# Editing a minibinder against a Paracoccus dehydratase

The target is 4a-hydroxytetrahydrobiopterin dehydratase from Paracoccus.

Target sequence: MILEPDDIARRLADRDGWSLSPDGKAITRRFDFKGFAKAVEMANLAGWLGNKRGHHPDVAFGWGYCQVSFTTHDAGGLTDADFAAAAHLDALLS

Starting binder: SEEEREEILLDLAQFAVNFNFVDDKASENPKKALKKFKKIKEKVEGILDYLRSSSEDYEDLIFRATHLLHRIDESIEEAEKAIS

The predicted pose of the binder on its target:
Amino acid sequence: MILEPDDIARRLADRDGWSLSPDGKAITRRFDFKGFAKAVEMANLAGWLGNKRGHHPDVAFGWGYCQVSFTTHDAGGLTDADFAAAAHLDALLS
Amino acid sequence: SEEEREEILLDLAQFAVNFNFVDDKASENPKKALKKFKKIKEKVEGILDYLRSSSEDYEDLIFRATHLLHRIDESIEEAEKAIS
Repeated sequence: MILEPDDIARRLADRDGWSLSPDGKAITRRFDFKGFAKAVEMANLAGWLGNKRGHHPDVAFGWGYCQVSFTTHDAGGLTDADFAAAAHLDALLS
Repeated sequence: SEEEREEILLDLAQFAVNFNFVDDKASENPKKALKKFKKIKEKVEGILDYLRSSSEDYEDLIFRATHLLHRIDESIEEAEKAIS
């Protein structure tokens, strides 16, 4: 279930805006907005996407930004589910 | 239904965020922004019409959709002023 590093690198190369966490166990995308309220709205979208998929992100936000991260806690790293969730989020925003 | 509620919540959240991205860049190209605002507005209006016609108690969702429409209308007015 855990993806191999070469597969992770290949998938990330195809997914603009997403980067690998320092420990290699999560993929993260930062969204920038004017103000705080718009960052909160991004966090809400990430939350509802998580509910829809049964695969929830970790979300950090503040003035002008929202950072969305996916990892598969049960696996201790990245799986297909993480990239599928990232792809779904990107599709909602395209 | 609860399933339908979650689908509508996801859609409204998506439209709000997409509106926010356009809104933040609207001054760079008001004509392009106006076109995008109108498209998003049509989608939100469709959801609002559905919510109002439903026998379900969707008052919280109606409030959310109405609030988003208000924000979109304000941005449409601003873009129209920038063009004229």

All structures and binding effects here are computed, and only experiments could confirm them.

## Helix 1 along target Leu92 and Lys38

Together, Q14N and D23A are predicted to make the binder far less potent than the starting design. In the binder's first helix, Gln14 rests against target Leu92 and hydrogen-bonds to its backbone, while Asp23 forms a salt bridge with target Lys38. The variant cannot be placed reliably, and the two edits cannot be judged separately.

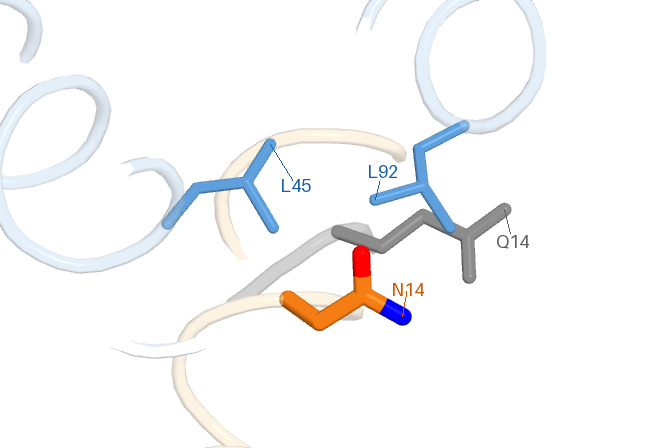
Q14N near target Leu45 and Leu92, with the old side chain gray, the new one orange and target residues blue. In every panel, a dashed line is a polar contact in that particular model; the description keeps to bonds found in a majority of the models.

Set against the starting design, D23Y alone falls far short in predicted binding. The uncharged tyrosine only grazes target Lys38, so the salt bridge is gone. Binder Phe21 gains target Met42, but Val17 and Asn20 lose target Phe33, and Asn18 stops packing against target Leu93. The charge pair may help seat this whole stretch of helix.

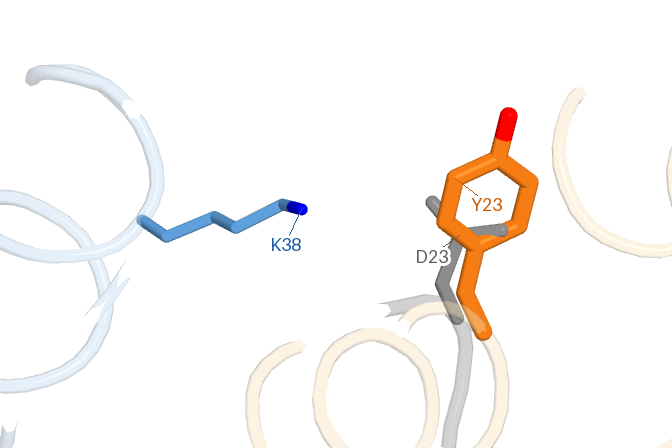
D23Y beside target Lys38.

The V17L variant is expected to bind far less avidly. Binder Val17 nestles among target Phe33, Glu41, Met42, Leu45 and Leu93, a mostly hydrophobic pocket. With leucine, no dependable binding arrangement emerges, perhaps because the pocket has little room for another carbon.

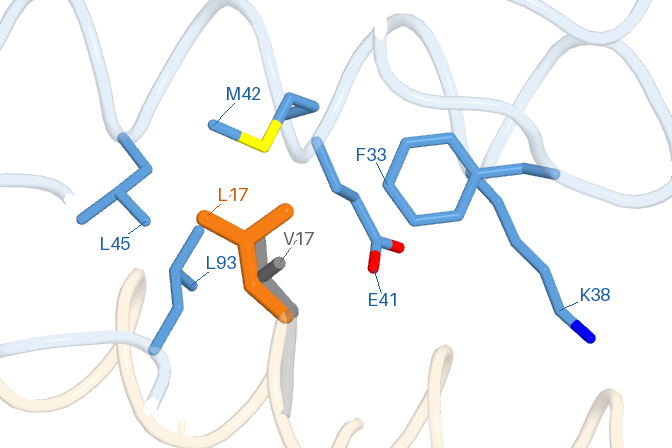
V17L overlaid on the earlier design's pose, among target Phe33, Glu41, Met42, Leu45 and Leu93.

Predicted affinity goes up with Q14T. Threonine gives up glutamine's hydrogen bond to the backbone of target Leu92 but still packs against that residue. The bond is evidently dispensable, and a compact side chain with a methyl group may suit the leucine surface better. This variant becomes the working design.

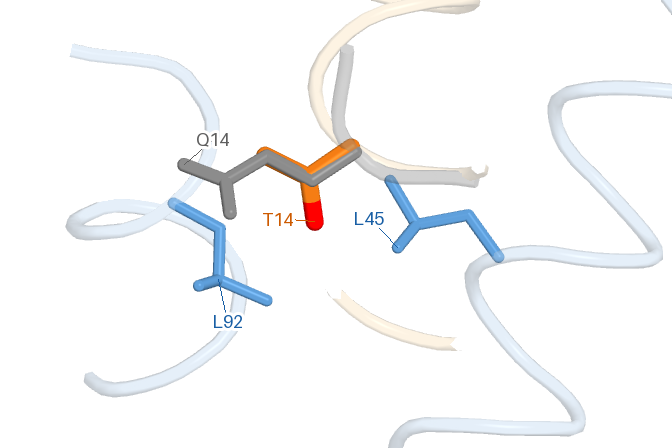
Q14T near target Leu45 and Leu92.

## The target's Phe33 loop and the Trp48 side of the site

Introducing D24K sharply lowers predicted affinity. Binder Asp24 packs against target Lys34, makes hydrogen bonds involving both backbones there, and pairs with target Lys38. Lysine replaces all this with a hydrogen bond to the backbone of target Asp32. The binder also loses its Asp23 salt bridge and the contacts of Val17 and Asn20 with target Phe33. A positive charge beside two target lysines is a plausible cause.

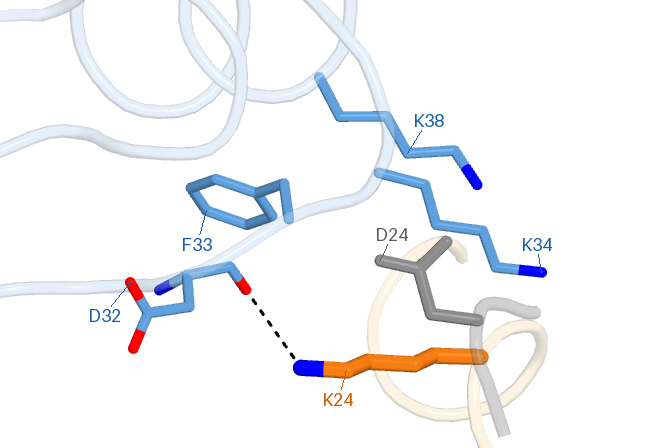
D24K with target Asp32, Phe33, Lys34 and Lys38.

L9F with D24T is predicted to leave the binder much less potent than the working design. Binder Leu9, which leans on target Trp48, becomes bulkier, while position 24 loses the charge that pairs with target Lys38. Either could matter, as the modelled complex is too uncertain to interpret.

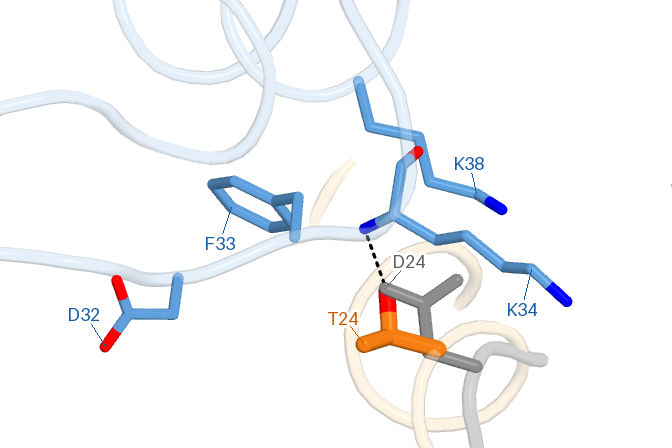
D24T with target Asp32, Phe33, Lys34 and Lys38.

F21L roughly matches the working design in predicted binding. Binder Phe21 reaches target Phe31, Phe33 and Leu93, whereas leucine keeps only Phe33. A smaller hydrophobic side chain seems sufficient here, but it offers no advantage, so Phe21 stays.

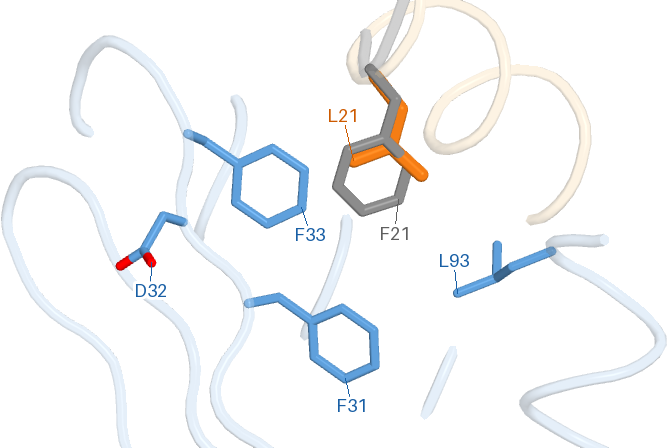
F21L with target Phe31, Phe33 and Leu93.

The variant carrying E6L and A16K is expected to bind far less avidly. Both binder positions are peripheral: Glu6 brushes target Trp48 and Asn51, and Ala16 brushes target Glu41. Leucine beside a tryptophan and lysine beside a glutamate look chemically reasonable, yet no reliable complex results. The old contacts do not explain why.

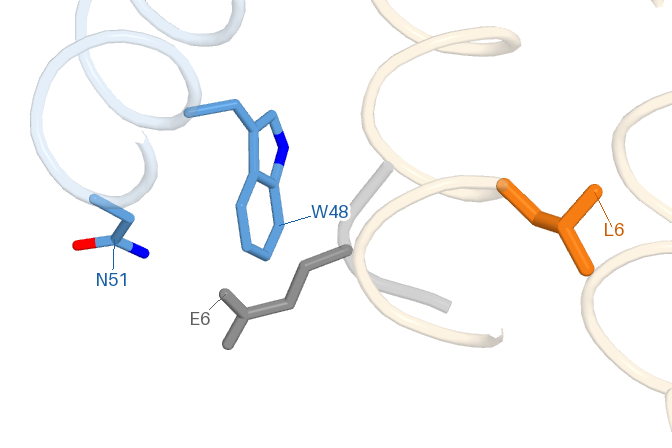
E6L overlaid on the earlier design's pose, near target Trp48 and Asn51.

Predicted affinity goes down with N18D. Binder Asn18 hydrogen-bonds to the backbone of target Leu92 and packs against target Leu93, while aspartate scarcely reaches either. Although similar in size, aspartate lacks the amide that can donate a bond to a backbone carbonyl, which may account for the decline.

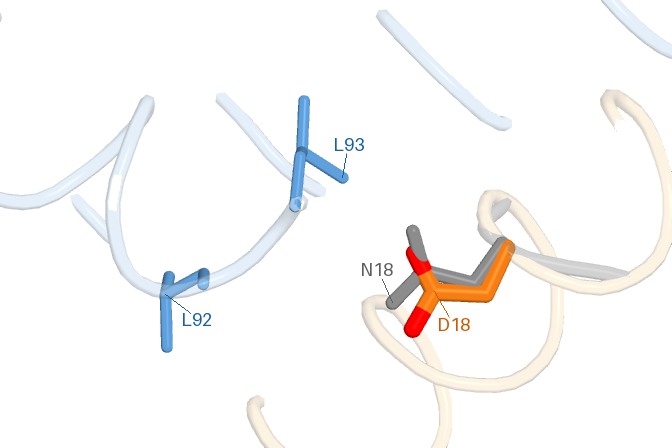
N18D beside target Leu92 and Leu93.

## Target Lys52 and binder helix 3

Introducing E7D and L10I raises predicted affinity. The shorter acid at binder position 7 keeps the salt bridge to target Lys52 but no longer packs against it. Ile10 retains target Trp48 and Lys52 while letting go of Leu49. Elsewhere, binder Glu6 gains packing with target Lys52, and Asp24 with target Phe33. A small adjustment along the helix may be responsible, though neither edit can be credited alone. Both enter the working design.

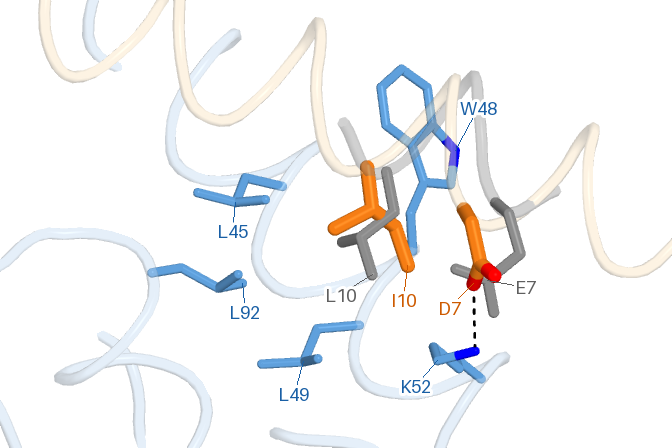
L10I and E7D with target Trp48, Leu49 and Lys52.

E74K is predicted to leave the binder about equally potent. Position 74 lies in the binder's third helix and makes no lasting target contact as either glutamate or lysine, which probably explains why reversing its charge matters so little. The edit is not kept.

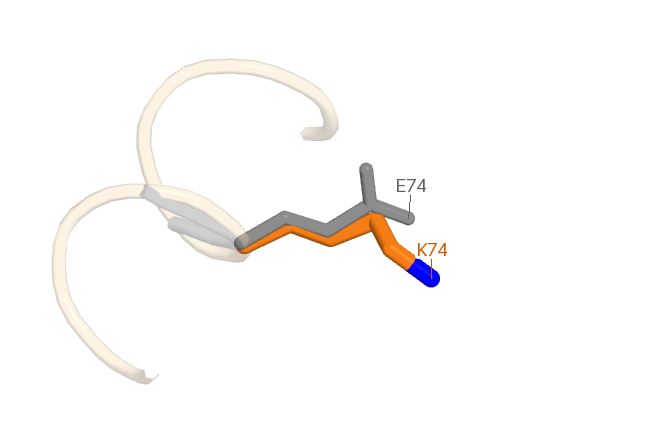
E74K, with no target residue near enough to be drawn.

## Polar and hydrophobic contacts across the interface

N20L with D24P falls far behind the working design in predicted binding. Binder Asn20 packs against target Phe33 and Lys38 and hydrogen-bonds to target Glu41, a bond leucine's side chain cannot make. Proline at 24 removes both the negative charge and the backbone NH, and can distort a helix. The variant's placement is uncertain, so these remain possible causes.

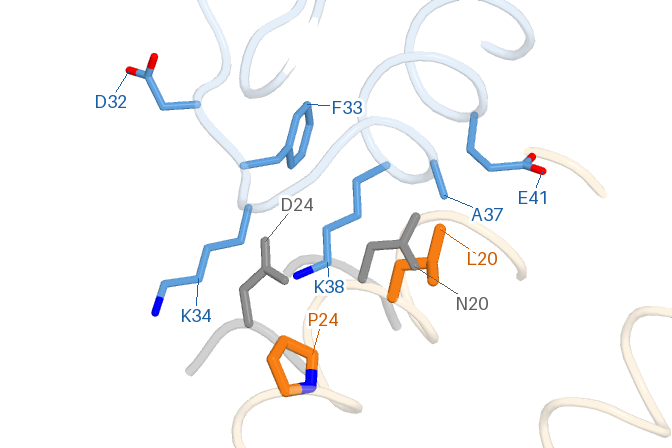
N20L and D24P with target Phe33, Lys34, Lys38 and Glu41.

The variant with I10Q and A13Q is expected to bind much less avidly. In the working design, Ile10 lies against target Trp48 and Lys52, and Ala13 against target Leu45 and Trp48. No trustworthy arrangement is found for the variant. Two polar glutamines may be poor partners for this greasy surface, and the one replacing alanine may also crowd it.

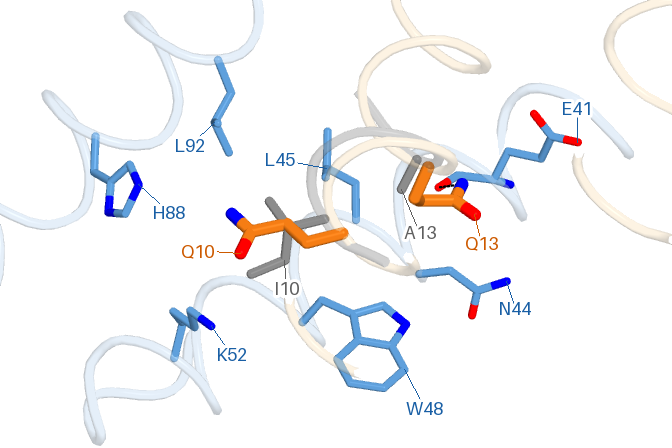
I10Q and A13Q with target Leu45, Trp48 and Lys52.

Predicted affinity drops steeply with D24L and R71D. Binder Leu24 still packs against target Lys34, but the hydrogen bonds, the Lys38 salt bridge and the Phe33 contact disappear. In the binder's third helix, Arg71 pairs with target Glu41, whereas aspartate shares that residue's charge and makes no stable contact. Two salt bridges go at once, and their separate costs are unknown.

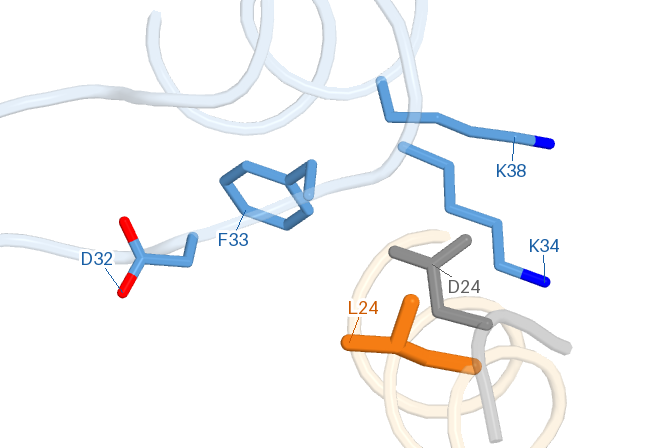
D24L with target Asp32, Phe33, Lys34 and Lys38.

Introducing V17I and R64K greatly lowers predicted affinity. Binder Ile17 keeps valine's contacts with target Phe33, Met42, Leu45 and Leu93 and adds Glu41. In the third helix, Arg64 packs against target Trp48, which lysine only skims. Binder Asn18 also loses its packing with target Leu93, and Asp24 with target Phe33. Crowding at 17 would fit the V17L result, but the arginine's loss may contribute too.

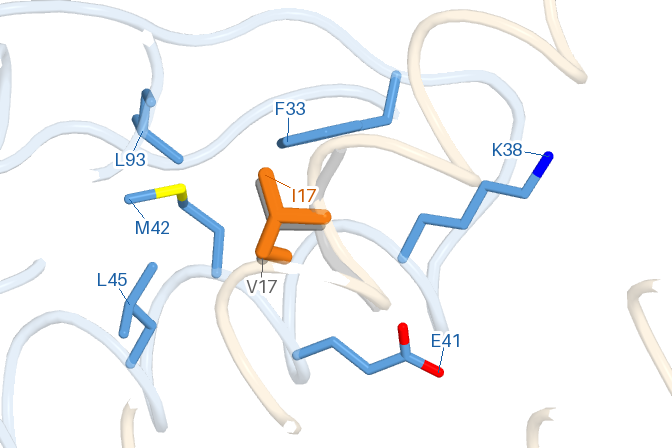
V17I among target Phe33, Glu41, Met42, Leu45 and Leu93.

## Beside target Trp48 and Glu41

I10D with A16N is predicted to make the binder far less potent. Aspartate puts a charge where binder Ile10 covers target Trp48 and Lys52, and asparagine enlarges binder Ala16 beside target Glu41. The complex cannot be modelled with confidence. As with the glutamine variant, losing hydrophobic cover at position 10 is a plausible but unisolated cause.

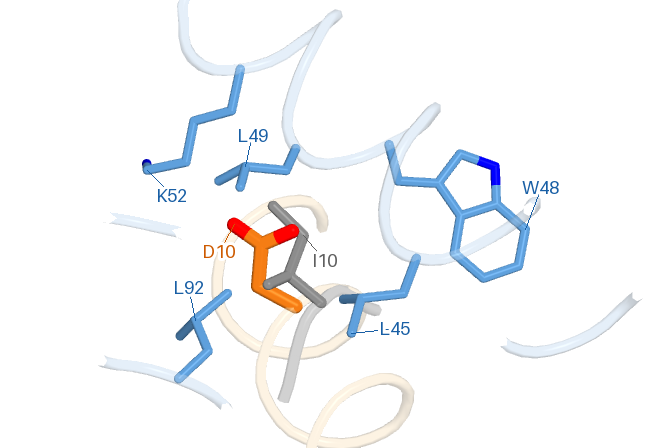
I10D overlaid on the earlier design's pose, with target Trp48, Leu49 and Lys52.

I10L with A16V outperforms the working design in predicted binding. Restoring binder Leu10 recovers target Leu49 alongside Trp48 and Lys52, and Val16 packs against target Glu41, which alanine hardly reaches. Binder Glu6 shifts its packing from target Lys52 to Trp48, while Ala13 loses target Trp48 and Asp24 loses target Phe33. Fuller packing at 10 and 16 may outweigh those losses, though the edits are not tested apart. Both are kept.

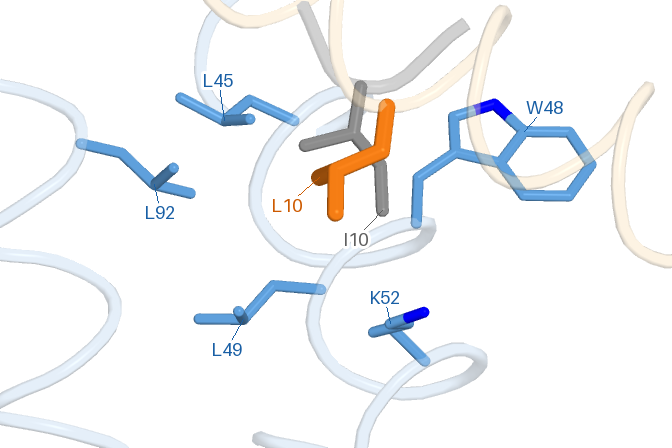
I10L with target Leu45, Trp48, Leu49 and Lys52.

## What the target wants from a binder

That last design is the best overall. It differs from the start by E7D, Q14T and A16V, has a confidently modelled interface, and is predicted to bind far better.

Final binder: SEEEREDILLDLATFVVNFNFVDDKASENPKKALKKFKKIKEKVEGILDYLRSSSEDYEDLIFRATHLLHRIDESIEEAEKAIS

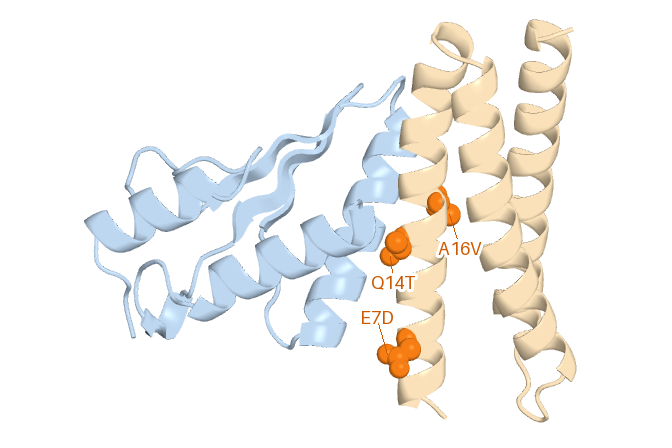
The final complex, with the target pale blue, the binder pale orange and side chains that differ from the start as orange spheres.

The predictions favor one helix presenting closely fitted hydrophobic side chains. Binder Leu9 and Leu10 cover target Trp48, small Ala13 sits on target Leu45, and Val17 fills the pocket lined by target Phe33, Met42, Leu45 and Leu93. Binder position 10 accepts leucine or isoleucine, and 21 accepts phenylalanine or leucine. Threonine is preferred to glutamine at 14, against target Leu92. Valine at 16 accompanies a gain, though its own share is unknown.

Around this core, the predictions favor matched polar groups: an acid at binder position 7 for target Lys52, Asn18 for the backbone of target Leu92, and Asp23 and Asp24 for target Lys38, with Asp24 also holding target Lys34. Binder Asn20 and Arg71 meet target Glu41 in the best design, although neither is tested alone.

The clearest things to avoid in the binder are leucine at 17, aspartate at 18, tyrosine at 23 and lysine at 24, each of which lowers predicted affinity by itself. Paired edits also argue, less directly, against polar residues at 10, added bulk at 13, isoleucine at 17 and other replacements of Asp24.